# Shaping a minibinder against an insect neuroligin

The target was a putative neuroligin from Neoptera, a large group of winged insects, and the sequence used may represent just one domain. The site under study combined a stretch of loop, neighboring strands and one face of a helix.

Target sequence: MQSCLLRLKASTLNAITLLTLTVVSAVAGPRYSSRIVDTKSGPIRGIISELNSKLLEPVEVFRGIPYAAPPVGERRFMPPRPPIPWTGTKLADTFPPVCPQNVPDITNKTMAFLKMPRGRYLQLRKLLPLLKNQSEDCLYLNLYVPGSVFSTKV

The starting minibinder, 74 residues long: MSLEEEFLKKLEEYAKKNPDDPKIQEYAKTFADQNNEMKSEILTYIIKNVDDPELIEKAKEALLFVAIDIEIYN

In silico complex, binder last:
């Protein structure tokens, strides 16, 4: 009786462990690069992204790298100034806001196709979630660096 | 000239040398108008099925650019 209960609990525990591992994997953060890259404003660390082709090695991606001081407050409408330096390594893993802009209304697909090619419409539809996050603090760029990383073979 | 324009130029030259290949003729005429997913498929086909080293090199360069562009919108 004890060994039957242990076997049932072990089977149930394996199912719970699989669910737990699946949930942990689903919430795991991005794959960080092993490189720390020095910039004039401070060090940065990017992520490794697999490309949508088996013929290509992964790329190193740096998201949201400042290229000027935020043009807000007293800096609004002033010439751009260098980025504000930081201490410690900046994790470059998050898309920055876009600058304030009018976003094209493509909710009516038929009307959108009258104004733009199909390929442009599909591209814009994929961009829309990113275009909703707007801020005047928006002087950032995203870098994609091929050739700095090789895939880990299994 | 962009990496895609360089590839297309070489593809058009290859198509002229191979008038009896209907798939290459179609790709040379239509590549520029495709979305990125279809461009990736065309470039992959060229890399795997064409025996012109210079065209393959240009196709690999263009494929990297197209794949990064797809990743941007992921």
């Amino acid at each position: 009786m004890q060994s039957c209960l242990l076997r049932l609990k072990a089977s149930t525990l394996n199912a719970i462990t699989l669910l737990t591992l699946t949930v942990v994997s689903a919430v795991a953060g991005p794959r960080y690069s092993s490189r720390i890259v020095d910039t004039k404003s401070g060090p940065i660390r990017g992520i490794i992204s697999e490309l949508n082709s088996k013929l290509l090695e992964p790329v190193e991606v740096f998201r949201g790298i400042p290229y000027a001081a935020p043009p807000v407050g007293e800096r609004r409408f002033m010439p751009p100034r260098p980025p504000i330096p930081w201490t410690g390594t900046k994790l470059a893993d998050t898309f920055p806001p876009v600058c304030p802009q009018n976003v094209p209304d493509i909710t009516n697909k038929t009307m959108a196709f009258l104004k733009m090619p199909r390929g442009r419409y599909l591209q814009l539809r994929k961009l829309l979630p990113l275009l909703k996050n707007q801020s005047e603090d928006c002087l950032y760029l995203n870098l994609y660096v091929p050739g700095s990383v090789f895939s880990t073979k299994v | 000239m962009s990496l895609e324009e360089e590839f297309l130029k070489k593809l058009e030259e290859y198509a002229k040398k191979n008038p009896d290949d209907p798939k290459i003729q179609e790709y040379a005429k239509t590549f520029a108008d495709q979305n990125n997913e279809m461009k990736s498929e065309i470039l992959t086909y060229i890399i795997k099925n064409v025996d012109d080293p210079e065209l393959i090199e240009k196709a690999k360069e263009a494929l990297l650019f197209v794949a990064i562009d797809i990743e941007i919108y992921n």

Every structure and effect described here came from computational prediction of the interface, and none was measured. Each variant was built from the working design, the best one up to that point, and compared with it. Replacements always refer to the binder.

## The fourth helix and the target's strands

Ile68→Met + Asp69→Ser weakened the modelled interaction. The binder's Ile68 had rested against target Leu51 and Tyr144, while its Asp69 only grazed target Gln123. The variant could not be placed reliably on the target. Disturbed packing at position 68 was a plausible cause, but neither replacement was tested alone.

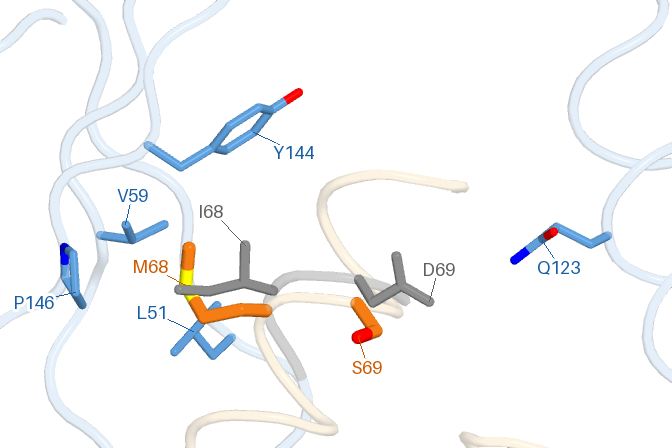
Ile68→Met + Asp69→Ser near target Leu51, Gln123 and Tyr144, with old side chains in gray, new ones in orange and target residues in blue. These views use one predicted model apiece and draw its polar contacts as dashes; only those that persist from model to model count as bonds in the text.

Tyr14→Phe + Ile70→Glu left the modelled interface about as good as before, and the pair was not kept. Binder position 14 had no lasting contact either way, and position 70 traded a faint touch on target Asn52 for one on Lys126. The binder's Glu71 gained a salt bridge to target Arg63 and a hydrogen bond to Tyr144, and its Ile72 met target Phe95, all without net benefit.

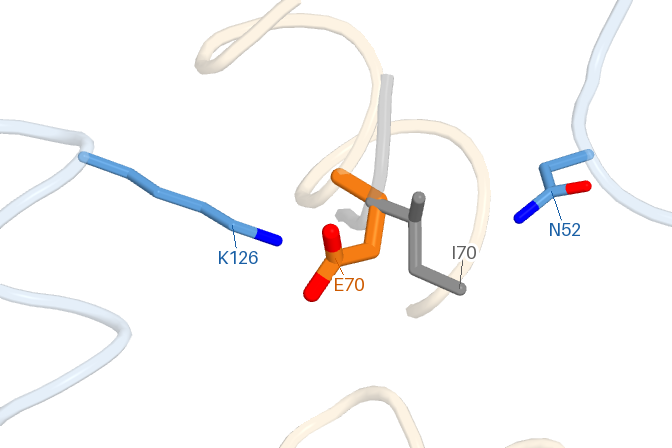
Ile70→Glu, shown with target Asn52 and Lys126.

With Ile70→Glu + Glu71→Leu, the modelled interface improved, and this variant became the working design. Binder position 71 gave up a hydrogen bond to target Ser49 but stayed against that residue and added packing with Tyr144. Since Glu70 again only brushed target Lys126 and had brought no gain in the previous pair, the likelier contributor was leucine, whose nonpolar surface suits an aromatic neighbor.

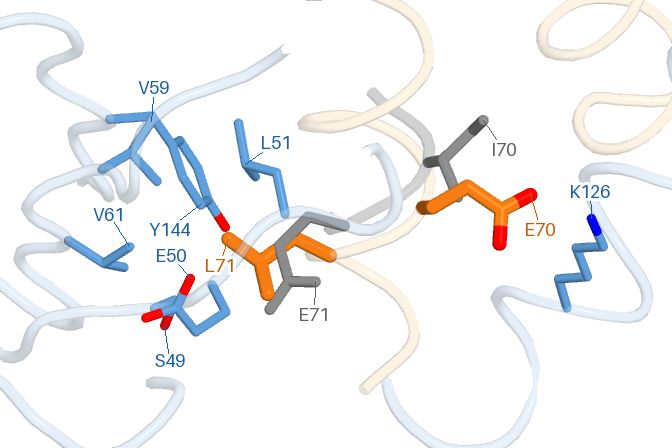
Ile70→Glu + Glu71→Leu, with target Ser49, Leu51, Lys126 and Tyr144.

Ala67→Val + Tyr73→Leu was predicted to be very harmful. The binder's small Ala67 had sat against target Leu51, and Tyr73, in the tail after the fourth helix, against target Leu127. No dependable binding arrangement emerged afterward. Valine's branching is unfavorable in helices and leucine lacks tyrosine's broad ring, so either could have been responsible.

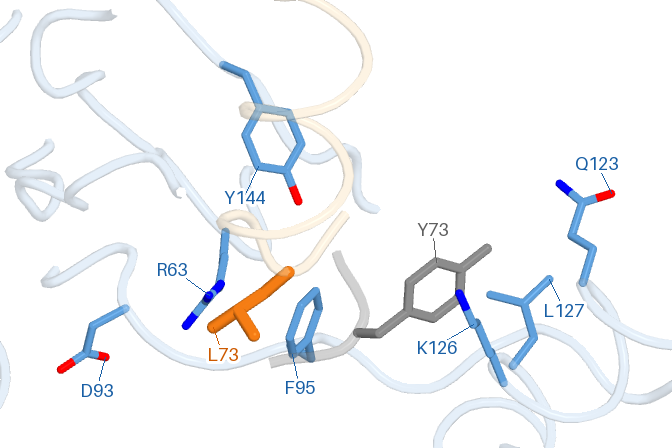
Tyr73→Leu laid onto the earlier design's pose, near target Phe95, Gln123, Lys126 and Leu127.

## Around the target's loop

The modelled interaction grew stronger with Lys48→Glu + Ile72→Leu, and both replacements were carried forward. Lys48, on the binder's third helix, had lacked a steady partner, whereas Glu48 formed a salt bridge with target Lys54. Binder position 72 went from packing against target Tyr144 to lightly touching Phe95, Leu130 and Tyr144. Reversing the charge near a lysine offered a natural explanation, though its share of the gain was not isolated.

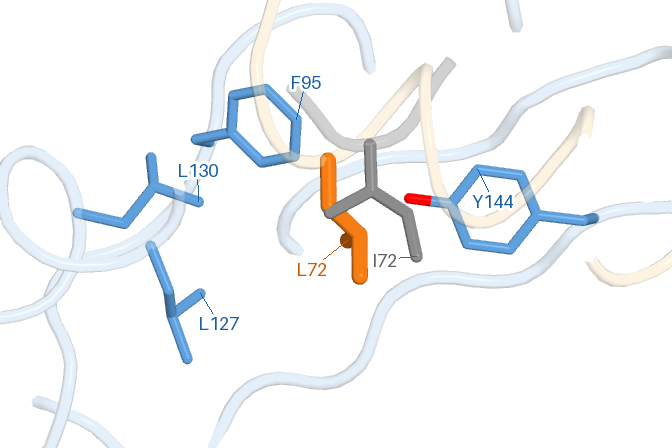
Ile72→Leu among target Phe95, Leu127, Leu130 and Tyr144.

Ile47→Glu made the modelled interface deteriorate sharply. The isoleucine had packed against target Leu55, and with glutamate the binder's placement became uncertain. This single replacement suggested that Leu55 needed a nonpolar partner here, since burying a charge against leucine costs hydration and offers no pairing in return.

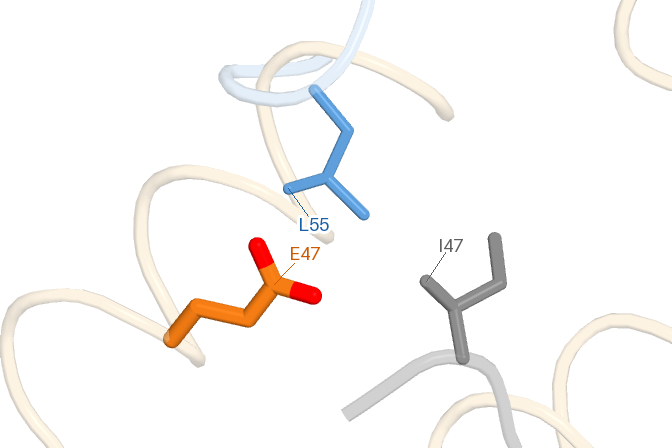
Ile47→Glu superimposed on the earlier design's pose beside target Leu55.

Lys39→Tyr + Glu48→Trp gave a far weaker modelled interaction. The binder's Lys39 had made no consistent contact, but its Glu48 had paired with target Lys54, and the variant yielded no trustworthy complex. Exchanging that salt bridge for a bulky, uncharged ring was the more obvious suspect.

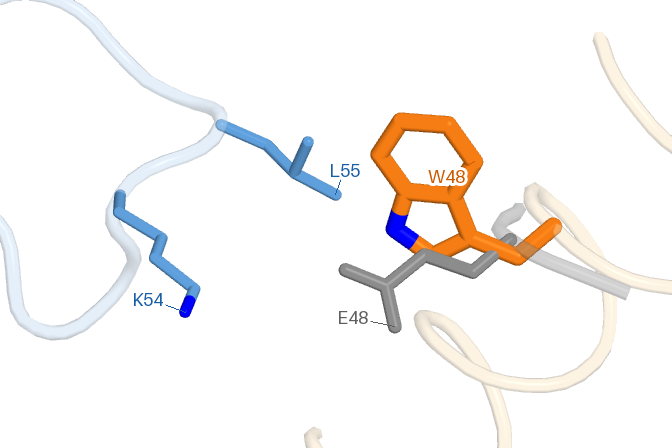
Glu48→Trp, with target Lys54 and Leu55.

For Glu48→Met + Leu63→Ala, the predicted harm was large. The binder's Leu63 had lain across target Ser53, Leu55 and Leu56, a span alanine would struggle to cover, and methionine could not reproduce the salt bridge to target Lys54. The variant had no reliable position on the target, and either loss may have mattered.

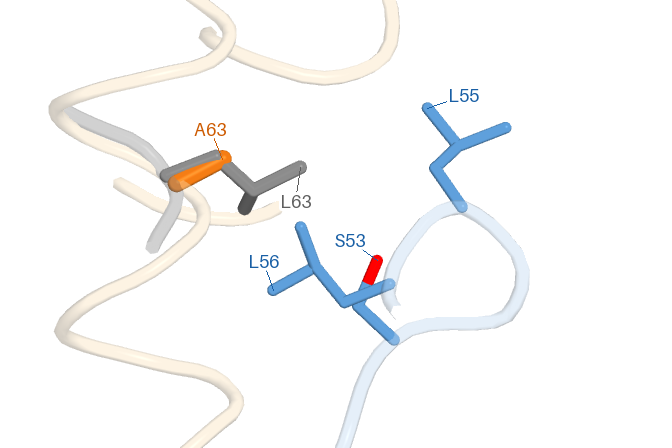
Leu63→Ala placed on the earlier design's pose, facing target Ser53, Leu55 and Leu56.

## Along the face of the fourth helix

The modelled interface deteriorated badly with Leu64→Met + Leu71→Phe. Binder Leu64 had contacted target Leu56 and Pro146, while binder Leu71 had met target Ser49, Leu51 and Tyr144. With no convincing structure of the new complex, methionine's flexibility and phenylalanine's bulk remained only possible explanations.

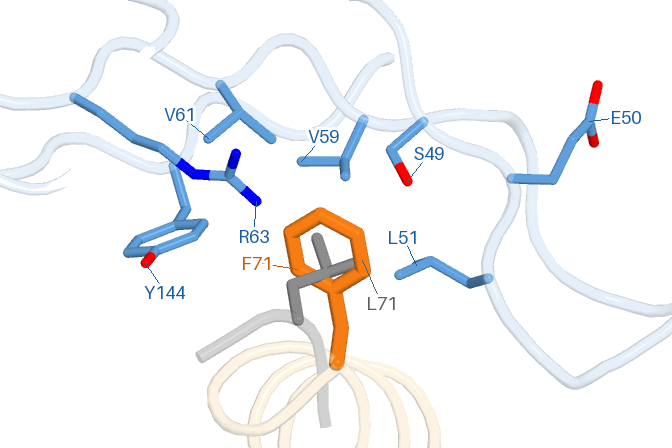
Leu71→Phe near target Ser49, Leu51, Arg63 and Tyr144.

Leu63→Trp greatly weakened the modelled interaction. Where leucine had fitted against target Ser53, Leu55 and Leu56, tryptophan left the binder without a well-defined placement. Hydrophobicity alone seemed insufficient, and the ring was probably too large for this spot on the loop.

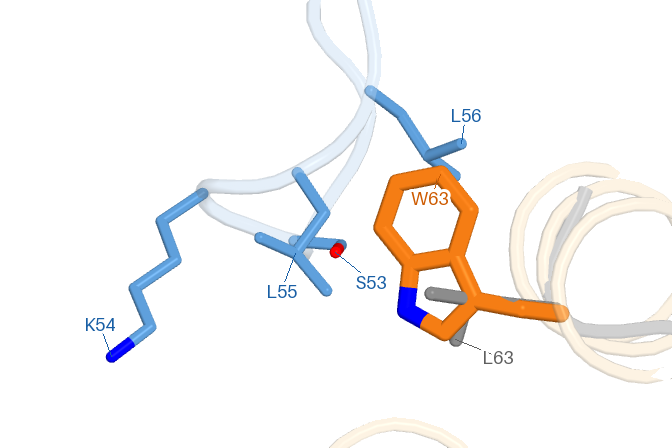
Leu63→Trp overlaid on the earlier design's pose, with target Ser53, Lys54, Leu55 and Leu56.

Leu71→Ile was predicted to be helpful and joined the working design. Isoleucine kept only target Leu51 among leucine's partners, but its neighbors adjusted. The binder's Leu72 gained packing and a backbone hydrogen bond with target Tyr144, and its Tyr73 exchanged contact with target Lys126 for Leu130. Moving the side chain's branch point apparently let the end of the helix settle more favorably.

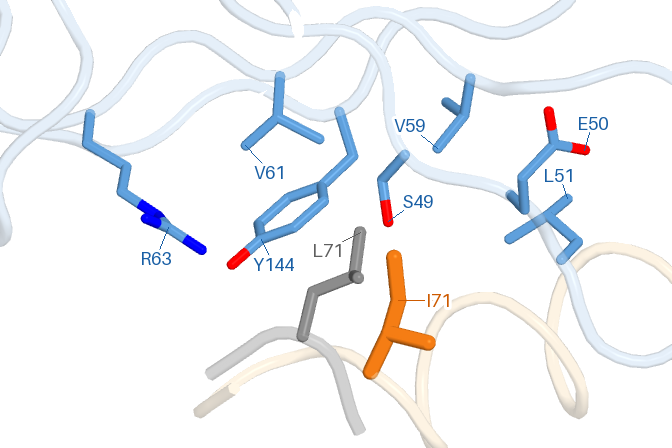
Leu71→Ile, with target Ser49, Leu51, Val59 and Tyr144.

## The binder's tail and the adjoining turns

Leu64→Met + Tyr73→Val made the modelled interaction much weaker. Methionine retained target Pro146 but shifted from Leu56 to Leu51, while valine still reached target Leu127 and Leu130. Such similar contacts did not readily explain so large a drop, although losing target Leu56 or covering less of the target helix might have contributed.

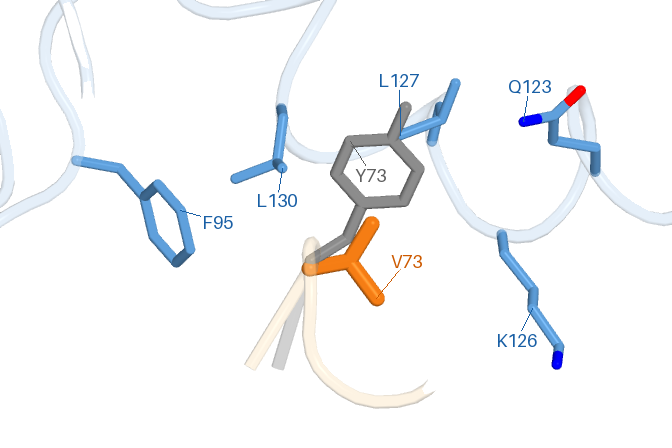
Tyr73→Val beside target Lys126, Leu127 and Leu130.

Asn74→Asp was predicted to be harmless but offered no clear gain, so it was set aside. Both residues made a backbone hydrogen bond to target Arg63, which may explain why the side chain mattered little. The binder's Tyr73 also regained contact with target Lys126.

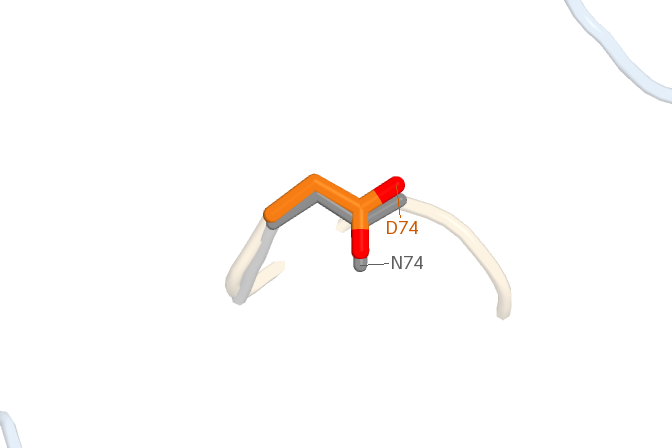
Asn74→Asp, with no target residue near enough to be drawn.

With Ile68→Arg + Leu72→Lys, the modelled interface deteriorated severely. Both original residues had packed against target Tyr144, with Ile68 also meeting target Leu51 and Leu72 supplying a backbone hydrogen bond. No credible arrangement was found for the variant, consistent with positive charges being poorly suited to this largely nonpolar patch.

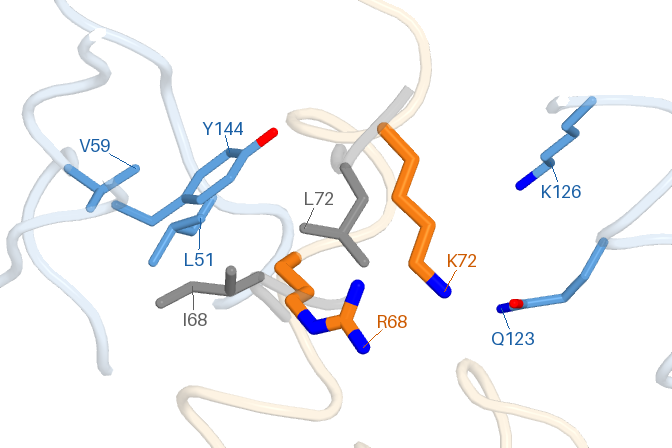
Ile68→Arg + Leu72→Lys laid onto the earlier design's pose, near target Leu51, Lys126 and Tyr144.

Leu64→Ile + Tyr73→Phe was predicted to be harmful. Isoleucine preserved the contacts with target Leu56 and Pro146, and phenylalanine kept target Leu127 and Leu130 while adding Lys126. The contacts gave no clear reason for the decline.

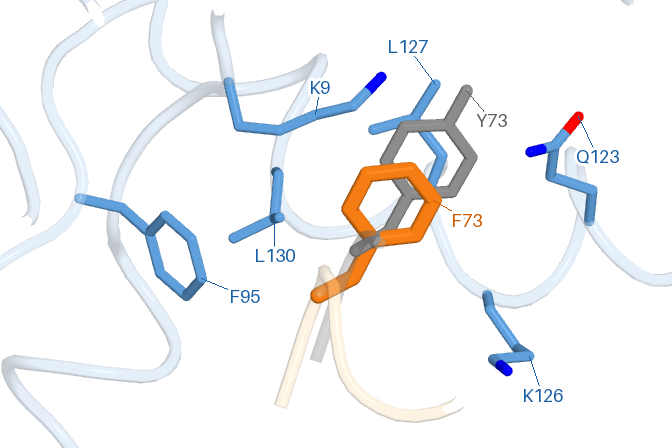
Tyr73→Phe, with target Phe95, Lys126, Leu127 and Leu130.

After Ala67→Gln + Asn74→Asp, the modelled interaction was essentially unchanged, and the working design stayed as it was. Glutamine kept target Leu51, reached Asn52 and Leu56, and hydrogen-bonded to the Asn52 backbone. The binder's Asp74 maintained the backbone bond to target Arg63, and its Tyr73 picked up target Lys126. There was evidently room for a longer side chain at position 67, but the extra contacts brought no overall advantage.

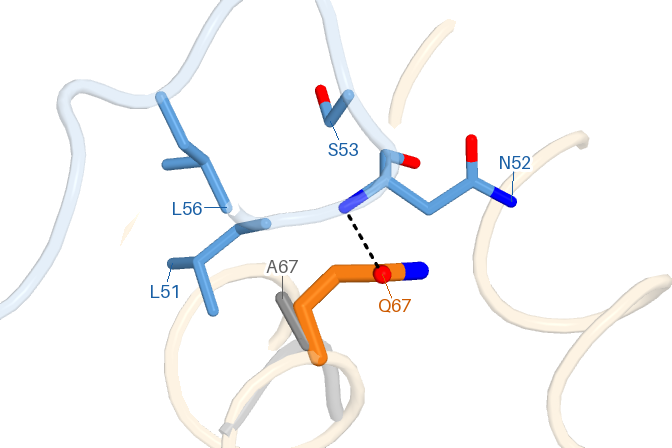
Ala67→Gln alongside target Leu51, Asn52, Ser53 and Leu56.

## The interface as a whole

The best design was the one produced by Leu71→Ile. Relative to the start, it carried Lys48→Glu + Ile70→Glu + Glu71→Ile + Ile72→Leu, and its modelled interface was far better and confidently predicted.

Final sequence: MSLEEEFLKKLEEYAKKNPDDPKIQEYAKTFADQNNEMKSEILTYIIENVDDPELIEKAKEALLFVAIDEILYN

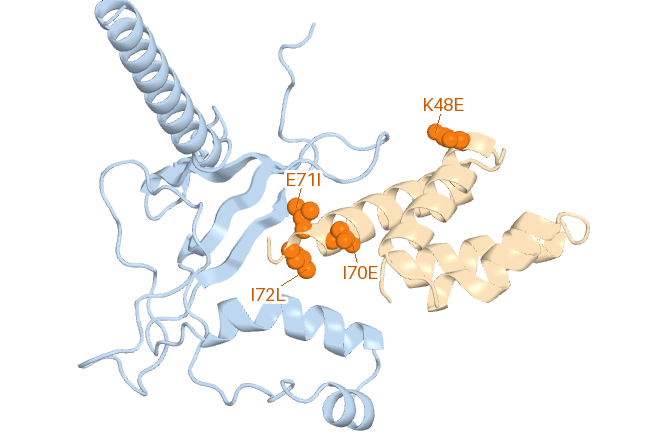
The final complex, with the target in pale blue, the binder in pale orange and side chains that differ from the start as orange spheres.

The predictions favored a mostly nonpolar binder face built from medium-sized side chains. On the third helix, Thr44 and Ile47 covered target Leu55, with an acidic residue at position 48 pairing with target Lys54. On the fourth, leucines at 63 and 64 together covered target Leu55, Leu56 and Pro146, while Ala67, Ile68 and Ile71 gathered around target Leu51. Isoleucine was preferred to leucine at 71, and glutamine was tolerated at 67.

Toward the tail, the favored arrangement put binder Ile68 and Leu72 against target Tyr144, and a tyrosine at 73 against target Leu127 and Leu130. Binder positions 72 and 74 added backbone hydrogen bonds to target Tyr144 and Arg63, respectively.

The clearest things to avoid were a negative charge at binder position 47 and an oversized ring at 63. Paired replacements also argued, less directly, against positive charges at 68 and 72, removing the acid at 48, or altering Leu64 and Tyr73. Overall, the predictions favored well-matched shape and charge over simply adding contacts.